The binder covers a patch of β-strands and adjoining loops on a heat-shock protein from an unclassified Candidatus Omnitrophota bacterium. The structures and binding effects that follow come from computation, not from measurement.

Target sequence: MWRFIMENEILKPTVCPNVLVKHDDKNEGLDVEVDLPAVDKNKIDLTLGESGFCVYAERDDEKYEGCFHLAHLVNKNKAKAKYENGLLKFNVPFKESIKEKNIRIE

Starting binder sequence: GEDDLLLQLAKAKTEEEAYEVLKKLFELKFGKEAKNYDEKIKLAAKNPISFKEFIKENKIKEINIIKPDGGKSVKVKVEDPRKFMKELFEVDAQ

Here is the predicted structure of the unmutated complex.
């Protein structure tokens, strides 16, 4: 297999998408936005752990690939995601709350 | 110094080990005021352990650390654990 053919097949560059992370309005979790312009939403691969996530996506002329650290432990099983207007948006709650709980007395 | 503590943090295998190293890092940066950060240190100590598992499970070679002020993320190779822990500590200490 010679180099020109392999380079032609690999000319689709891989880039790390831009990411913005914020605490949500109630400070109970993280709101995450990933810039994924012009991708097929049904082919976005979002892998979420308790302290990081990886995203993979592809469009006609670029591949998006990146893994990111999250500064908070999150409850990965309660993430909610949507893709609109070139943005993958998801919210994920924190895994642990330091807040006290009010105990109801029967 | 800081560099030695960051390497120790990268090598920590338990939350207790991570906590003790983070405590020393905060004392180095904040002196006696470091005691005011004890709950933050306890929370931060859980993250390095969970994250090492995430890296291993997903065979990650490079990781991006997201800056809280909206700046571009910093890409760090997993094989350079001191730089990785330095970036994390600076985020945690803000």

Each mutant makes one change to the best design so far, initially the starting binder.

## Mutant 1

We change binder isoleucine 63 to glutamate. The isoleucine, in the first strand, rests against target Cys67, Phe68 and His69. Predicted binding is greatly reduced, and the change is dropped. The mutant cannot be placed reliably on the target, possibly because a charge is costly against this largely nonpolar patch.

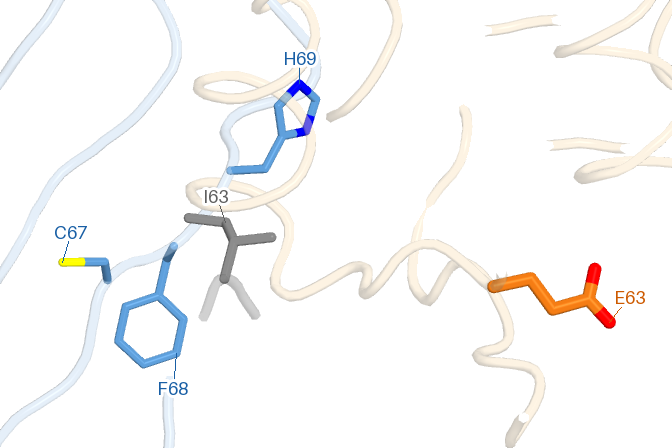
Isoleucine 63 (gray) to glutamate (orange), overlaid on the earlier pose, with target Cys67, Phe68 and His69 (blue). The close-ups each come from a single predicted structure, whose polar contacts are dashed; some don't hold up in repeat predictions, and the text doesn't count them.

## Mutant 2

Next is proline 81 to glutamate, in the binder's fourth helix, where the proline makes no lasting target contact. The predicted effect is positive, and this becomes the best design so far. Glutamate makes no such contact either, so any benefit is presumably indirect, perhaps through the helix itself.

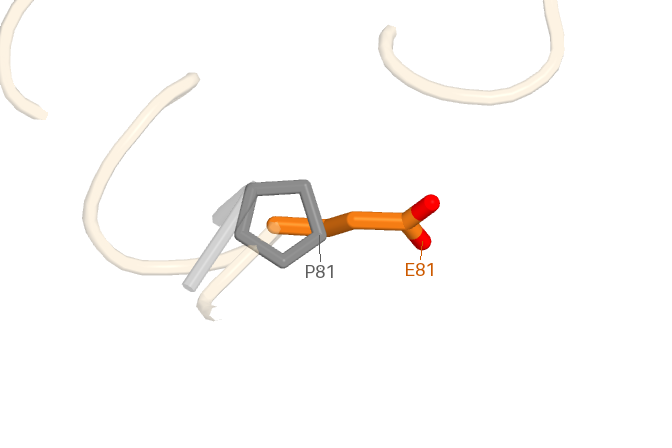
Proline 81 to glutamate, with no target residue near enough to draw.

## Mutant 3

Further along that helix, we change aspartate 92 to leucine. The aspartate has no stable partner on the target. Predicted affinity is much higher, and the change joins Glu81 in the best design so far.

Leucine lies against target Ala71, probably supplying a nonpolar contact that aspartate cannot. Elsewhere, binder Asn47 settles against target His69 and binder Phe51 against target Gly52 and Phe68, although binder Ile66 loses target Val19.

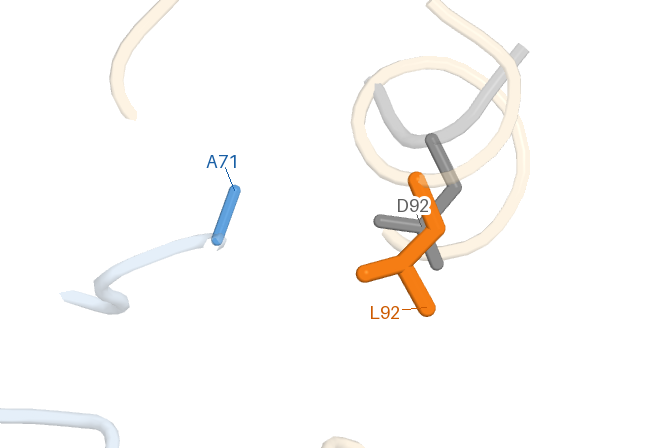
Aspartate 92 to leucine, beside target Ala71.

## Mutant 4

Changing leucine 92 to valine alters the side chain touching target Ala71. This mutant ranks far lower, so leucine stays. The Ala71 contact disappears, as do those of binder Phe51 with target Gly52 and Phe68. Valine is hydrophobic too, but seems too short.

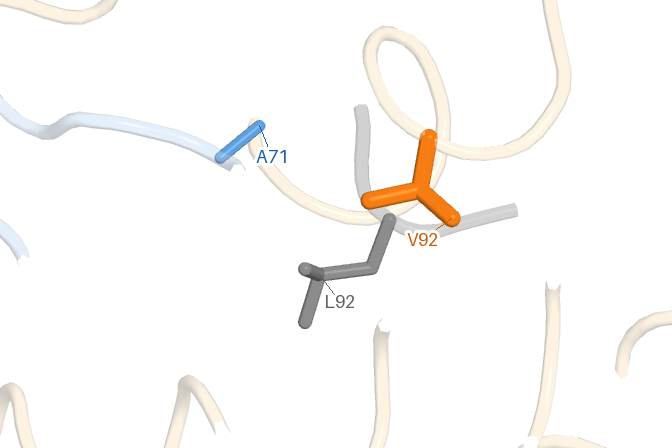
Leucine 92 to valine, with target Ala71.

## Mutant 5

We now change isoleucine 63 to methionine. In the best design so far, this isoleucine only grazes target Cys67 and His69. The change is predicted to be strongly deleterious and is discarded.

Methionine contacts target Cys67, Phe68 and His69, but binder Phe51 loses target Gly52 and Phe68. The longer side chain may gain its contacts at a neighbor's expense.

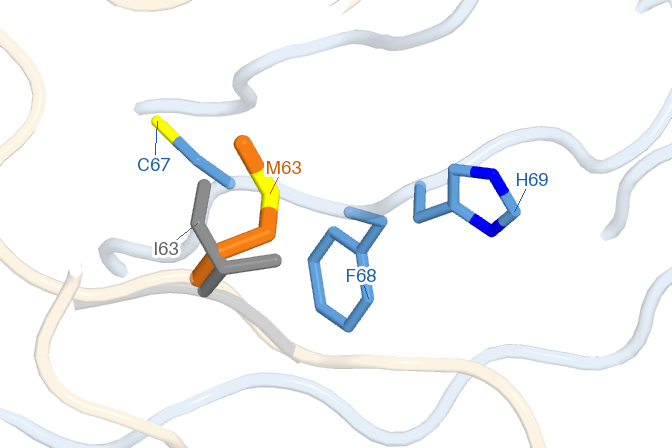
Isoleucine 63 to methionine, with target Cys67, Phe68 and His69.

## Mutant 6

In the binder's third helix, we change lysine 46 to tyrosine. The lysine leans on target Leu73. Predicted binding is essentially unchanged, and lysine remains. Tyrosine touches the same leucine, suggesting that a ring serves about as well as lysine's carbon chain.

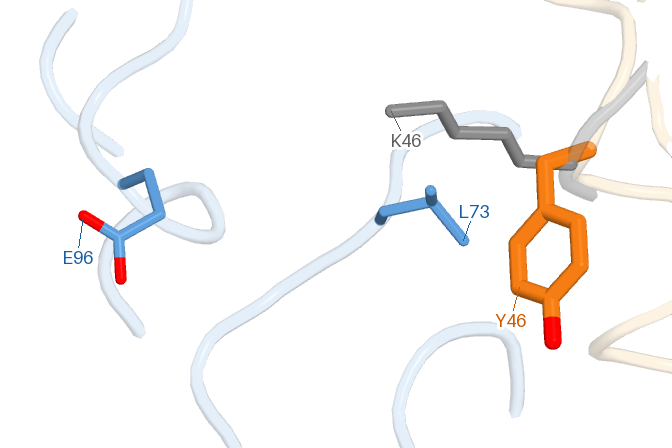
Lysine 46 to tyrosine, with target Leu73 and Glu96.

## Mutant 7

Valine 91 to glutamine replaces a fourth-helix residue that just brushes target His69. The change is predicted to be neutral and is not kept. Glutamine hydrogen-bonds to His69 and touches target Ala71, while binder Lys46 forms a salt bridge with target Glu96 and binder Ile66 regains target Val19. The added contacts may merely offset the cost of shielding polar groups from water.

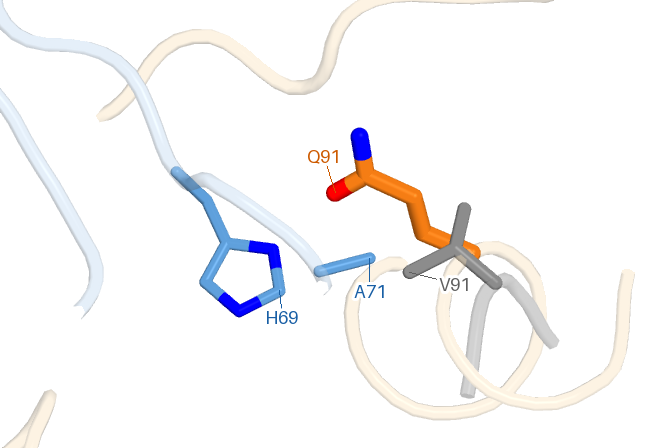
Valine 91 to glutamine, with target His69 and Ala71.

## Mutant 8

We change leucine 92 to lysine, again at the contact with target Ala71. The predicted effect is strongly negative, and leucine is retained. Lysine hydrogen-bonds to the Ala71 backbone, and binder Phe51 loses target Phe68. A polar bond appears to be a poor substitute for leucine's nonpolar fit.

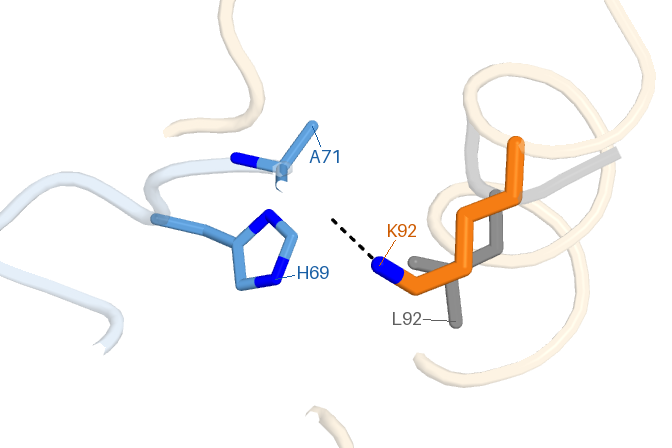
Leucine 92 to lysine, with target His69 and Ala71.

## Mutant 9

One helical turn earlier, we change leucine 88 to histidine. The leucine sits against target His69. The mutant ranks much lower and is set aside. No dependable binding arrangement emerges; plausibly, a rigid polar ring cannot cover His69 as leucine does.

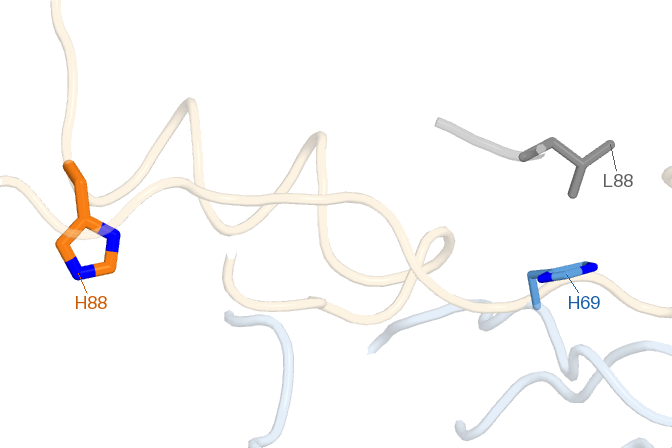
Leucine 88 to histidine, overlaid on the earlier pose, with target His69.

## Mutant 10

Phenylalanine 51 to tryptophan enlarges a third-helix residue nestled among target Ser51, Gly52, Phe68 and His69, with its backbone hydrogen-bonded to that serine. Predicted affinity is far lower, so phenylalanine stays.

Tryptophan keeps those contacts and adds hydrogen bonds to His69 and the Ser51 backbone, but binder Leu92 loses target Ala71. The bigger ring may push the neighboring helix out of position.

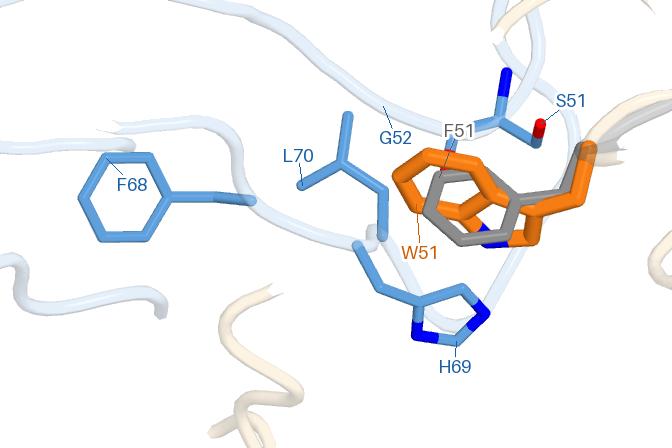
Phenylalanine 51 to tryptophan, with target Ser51, Gly52, Phe68, His69 and Leu70.

## Mutant 11

In the same helix, we change asparagine 47 to tyrosine. The asparagine lies against target His69 and hydrogen-bonds to it and to the backbone of target Leu70 and Ala71. Predicted binding is sharply reduced, and we keep asparagine.

Tyrosine instead contacts target Ala71, His72 and Leu73 and bonds to their backbone. Binder Val91 gains Ala71, but binder Leu92 loses it, and binder Phe51 loses target Gly52 and Phe68. Giving up the His69 and Leu70 bonds probably unsettles the surrounding interface.

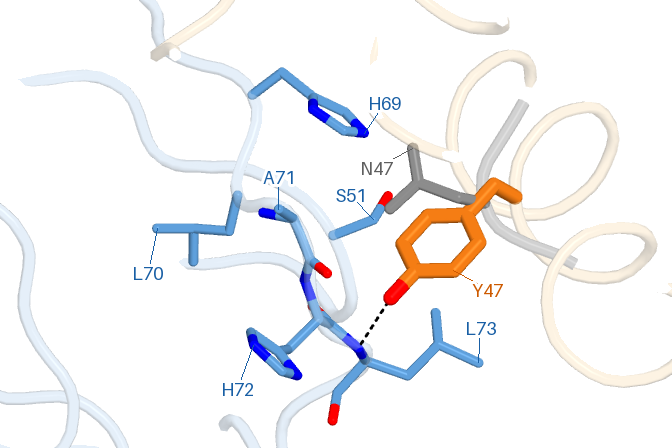
Asparagine 47 to tyrosine, with target Ser51 and His69 through Leu73.

## Mutant 12

Asparagine 47 to leucine puts a similarly sized side chain in place of the one bonded to target His69, Leu70 and Ala71. The predicted effect is strongly negative, so the change is dropped.

Leucine touches target Ala71, His72 and Leu73 without hydrogen bonds, and binder Phe51 and Leu92 lose the same contacts as with tyrosine. Together, the two mutants suggest that this site needs a small, precisely placed amide.

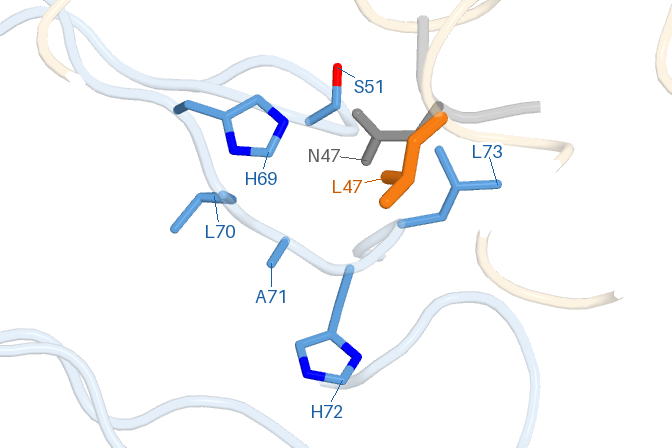
Asparagine 47 to leucine, with target Ser51 and His69 through Leu73.

## Mutant 13

Earlier in the third helix, we change leucine 43 to methionine. The leucine only skims target Ile98. The mutant ranks about level and is not adopted. Methionine has no persistent target contact, and there was apparently little to lose.

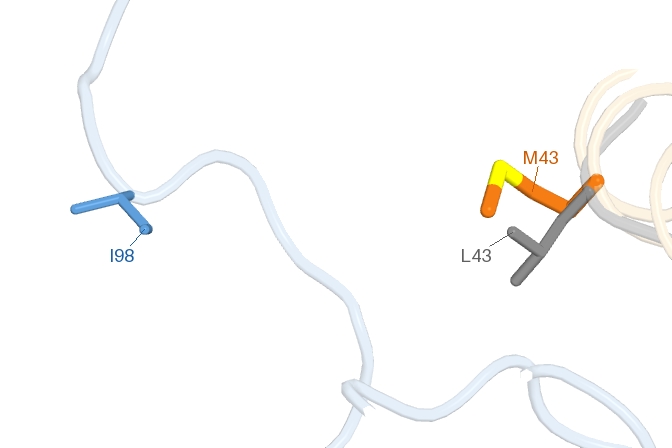
Leucine 43 to methionine, with target Ile98.

## Mutant 14

Glutamate 79 to aspartate shortens a binder loop residue with no regular target contact. Predicted affinity is much the same, and glutamate remains. Aspartate also stays clear of the target and preserves the charge, which likely explains the result.

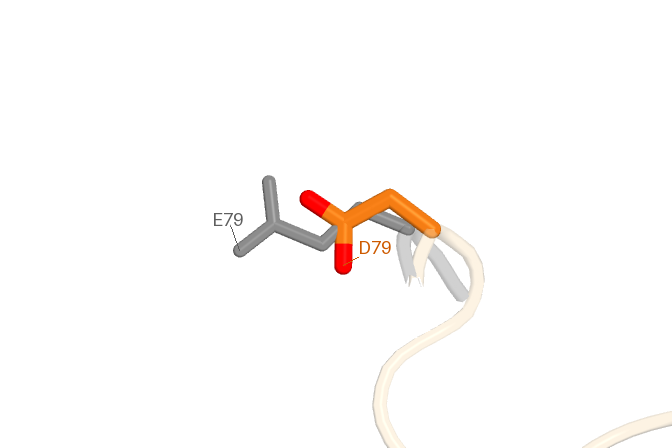
Glutamate 79 to aspartate, with no target residue near enough to draw.

## Mutant 15

In the first strand, we change asparagine 64 to tryptophan. This residue pairs backbone to backbone with target Cys67 and His69, while its side chain touches target Phe68 and bonds to the Cys67 backbone. The change is predicted to be neutral and is not carried forward.

Tryptophan loses the side-chain bond but keeps the pairing and Phe68, and reaches target Cys16. The salt bridge from binder Lys46 to target Glu96 also appears. Backbone pairing probably matters more here than side-chain identity.

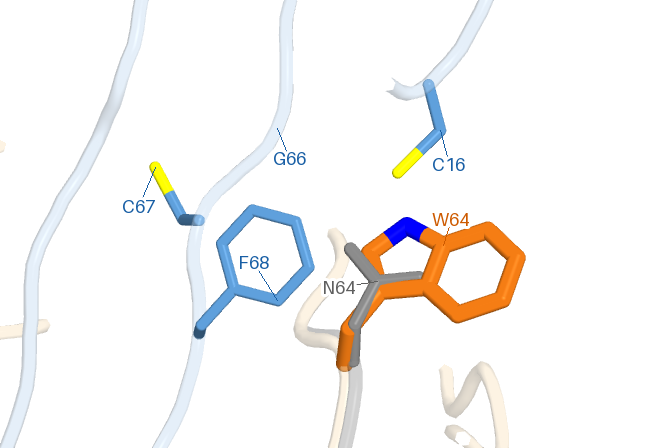
Asparagine 64 to tryptophan, with target Cys16, Gly66, Cys67 and Phe68.

## Mutant 16

Leucine 43 to phenylalanine revisits the binder's faint contact with target Ile98. Predicted binding is about unchanged, so leucine stays. The ring only grazes target Glu96, which forms its salt bridge with binder Lys46. Position 43 seems too peripheral to matter much.

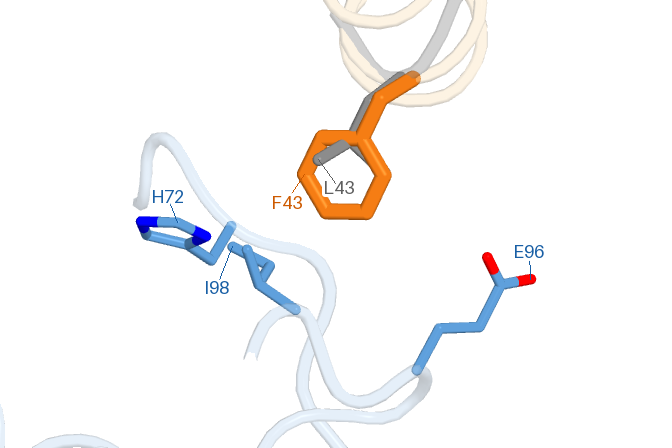
Leucine 43 to phenylalanine, with target His72, Glu96 and Ile98.

## Mutant 17

We change phenylalanine 54 to methionine in the third helix, where the ring covers target Gly49, Gly52, Phe53 and Cys54. Predicted affinity is lower, and the change is discarded.

Methionine keeps only Gly52 and Phe53, though the Lys46 salt bridge appears. Glycines leave the target's backbone exposed, and a flat ring likely covers that surface better than a thin chain.

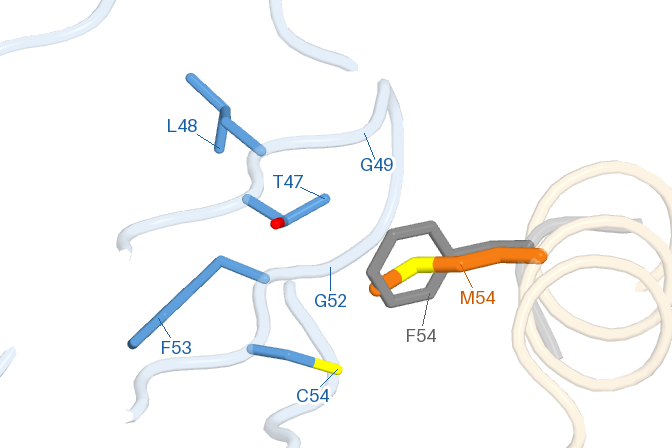
Phenylalanine 54 to methionine, with target Thr47 through Gly49 and Gly52 through Cys54.

## Mutant 18

Lysine 75 to arginine alters a second-strand residue in slight contact with target Cys16. The predicted effect is negligible, and lysine is retained. Arginine meets Cys16 more fully and the Lys46 salt bridge forms, but these peripheral contacts seem to add little.

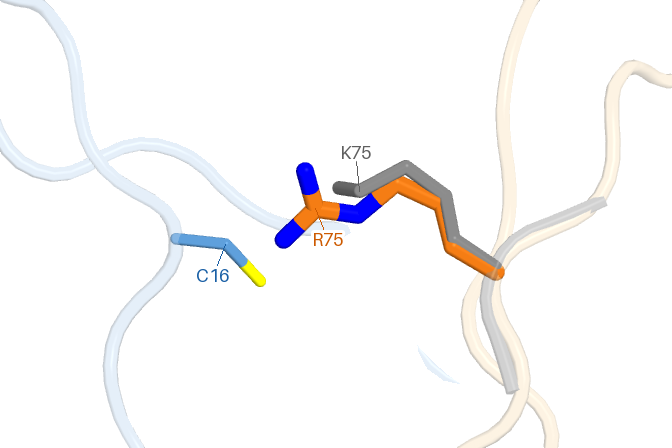
Lysine 75 to arginine, with target Cys16.

## Mutant 19

Leucine 92 to isoleucine replaces the residue against target Ala71 with its isomer. This mutant ranks lower, so leucine stays. The Ala71 contact is lost, while the Lys46 salt bridge appears. Isoleucine, like valine, branches next to the backbone, suggesting that shape matters here as well as hydrophobicity.

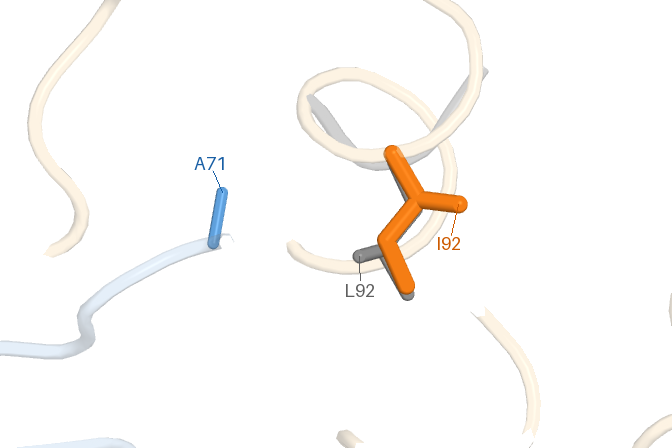
Leucine 92 to isoleucine, with target Ala71.

## What this target wants

The best design overall is mutant 3, carrying proline 81 to glutamate and aspartate 92 to leucine. It ranks far higher than the start, and its interface is predicted with confidence.

Final binder sequence: GEDDLLLQLAKAKTEEEAYEVLKKLFELKFGKEAKNYDEKIKLAAKNPISFKEFIKENKIKEINIIKPDGGKSVKVKVEDERKFMKELFEVLAQ

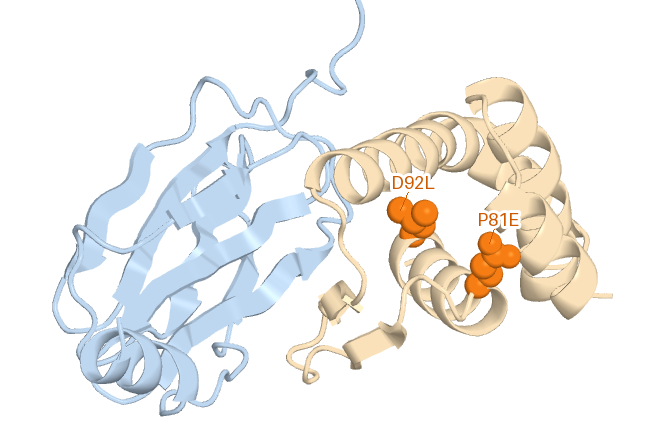
The final complex, with the target pale blue, the binder pale orange and the changed side chains as orange spheres.

The predictions favor a close fit around target residues 49 to 54 and 67 to 71. On the binder, they favor asparagine at 47 to bond with target His69 and the adjoining backbone, phenylalanine at 51 and 54 over the glycine-containing stretch, leucine at 88 against target His69, and leucine at 92 to reach target Ala71. Isoleucine is preferred at 63, beside the backbone pairing at 64, and glutamate beats proline at 81, away from the interface. Binder Ser50, Ile60 and Ile66 also contact the target but are untested.

Positions 43, 46, 64, 75, 79 and 91 tolerate the changes tried, without predicted gain. The predictions argue against charge at 63 or 92, histidine at 88, a larger ring at 51, a thinner side chain at 54 and losing the amide at 47. Above all, they disfavor new contacts that come at the expense of those made by binder Phe51 and Leu92.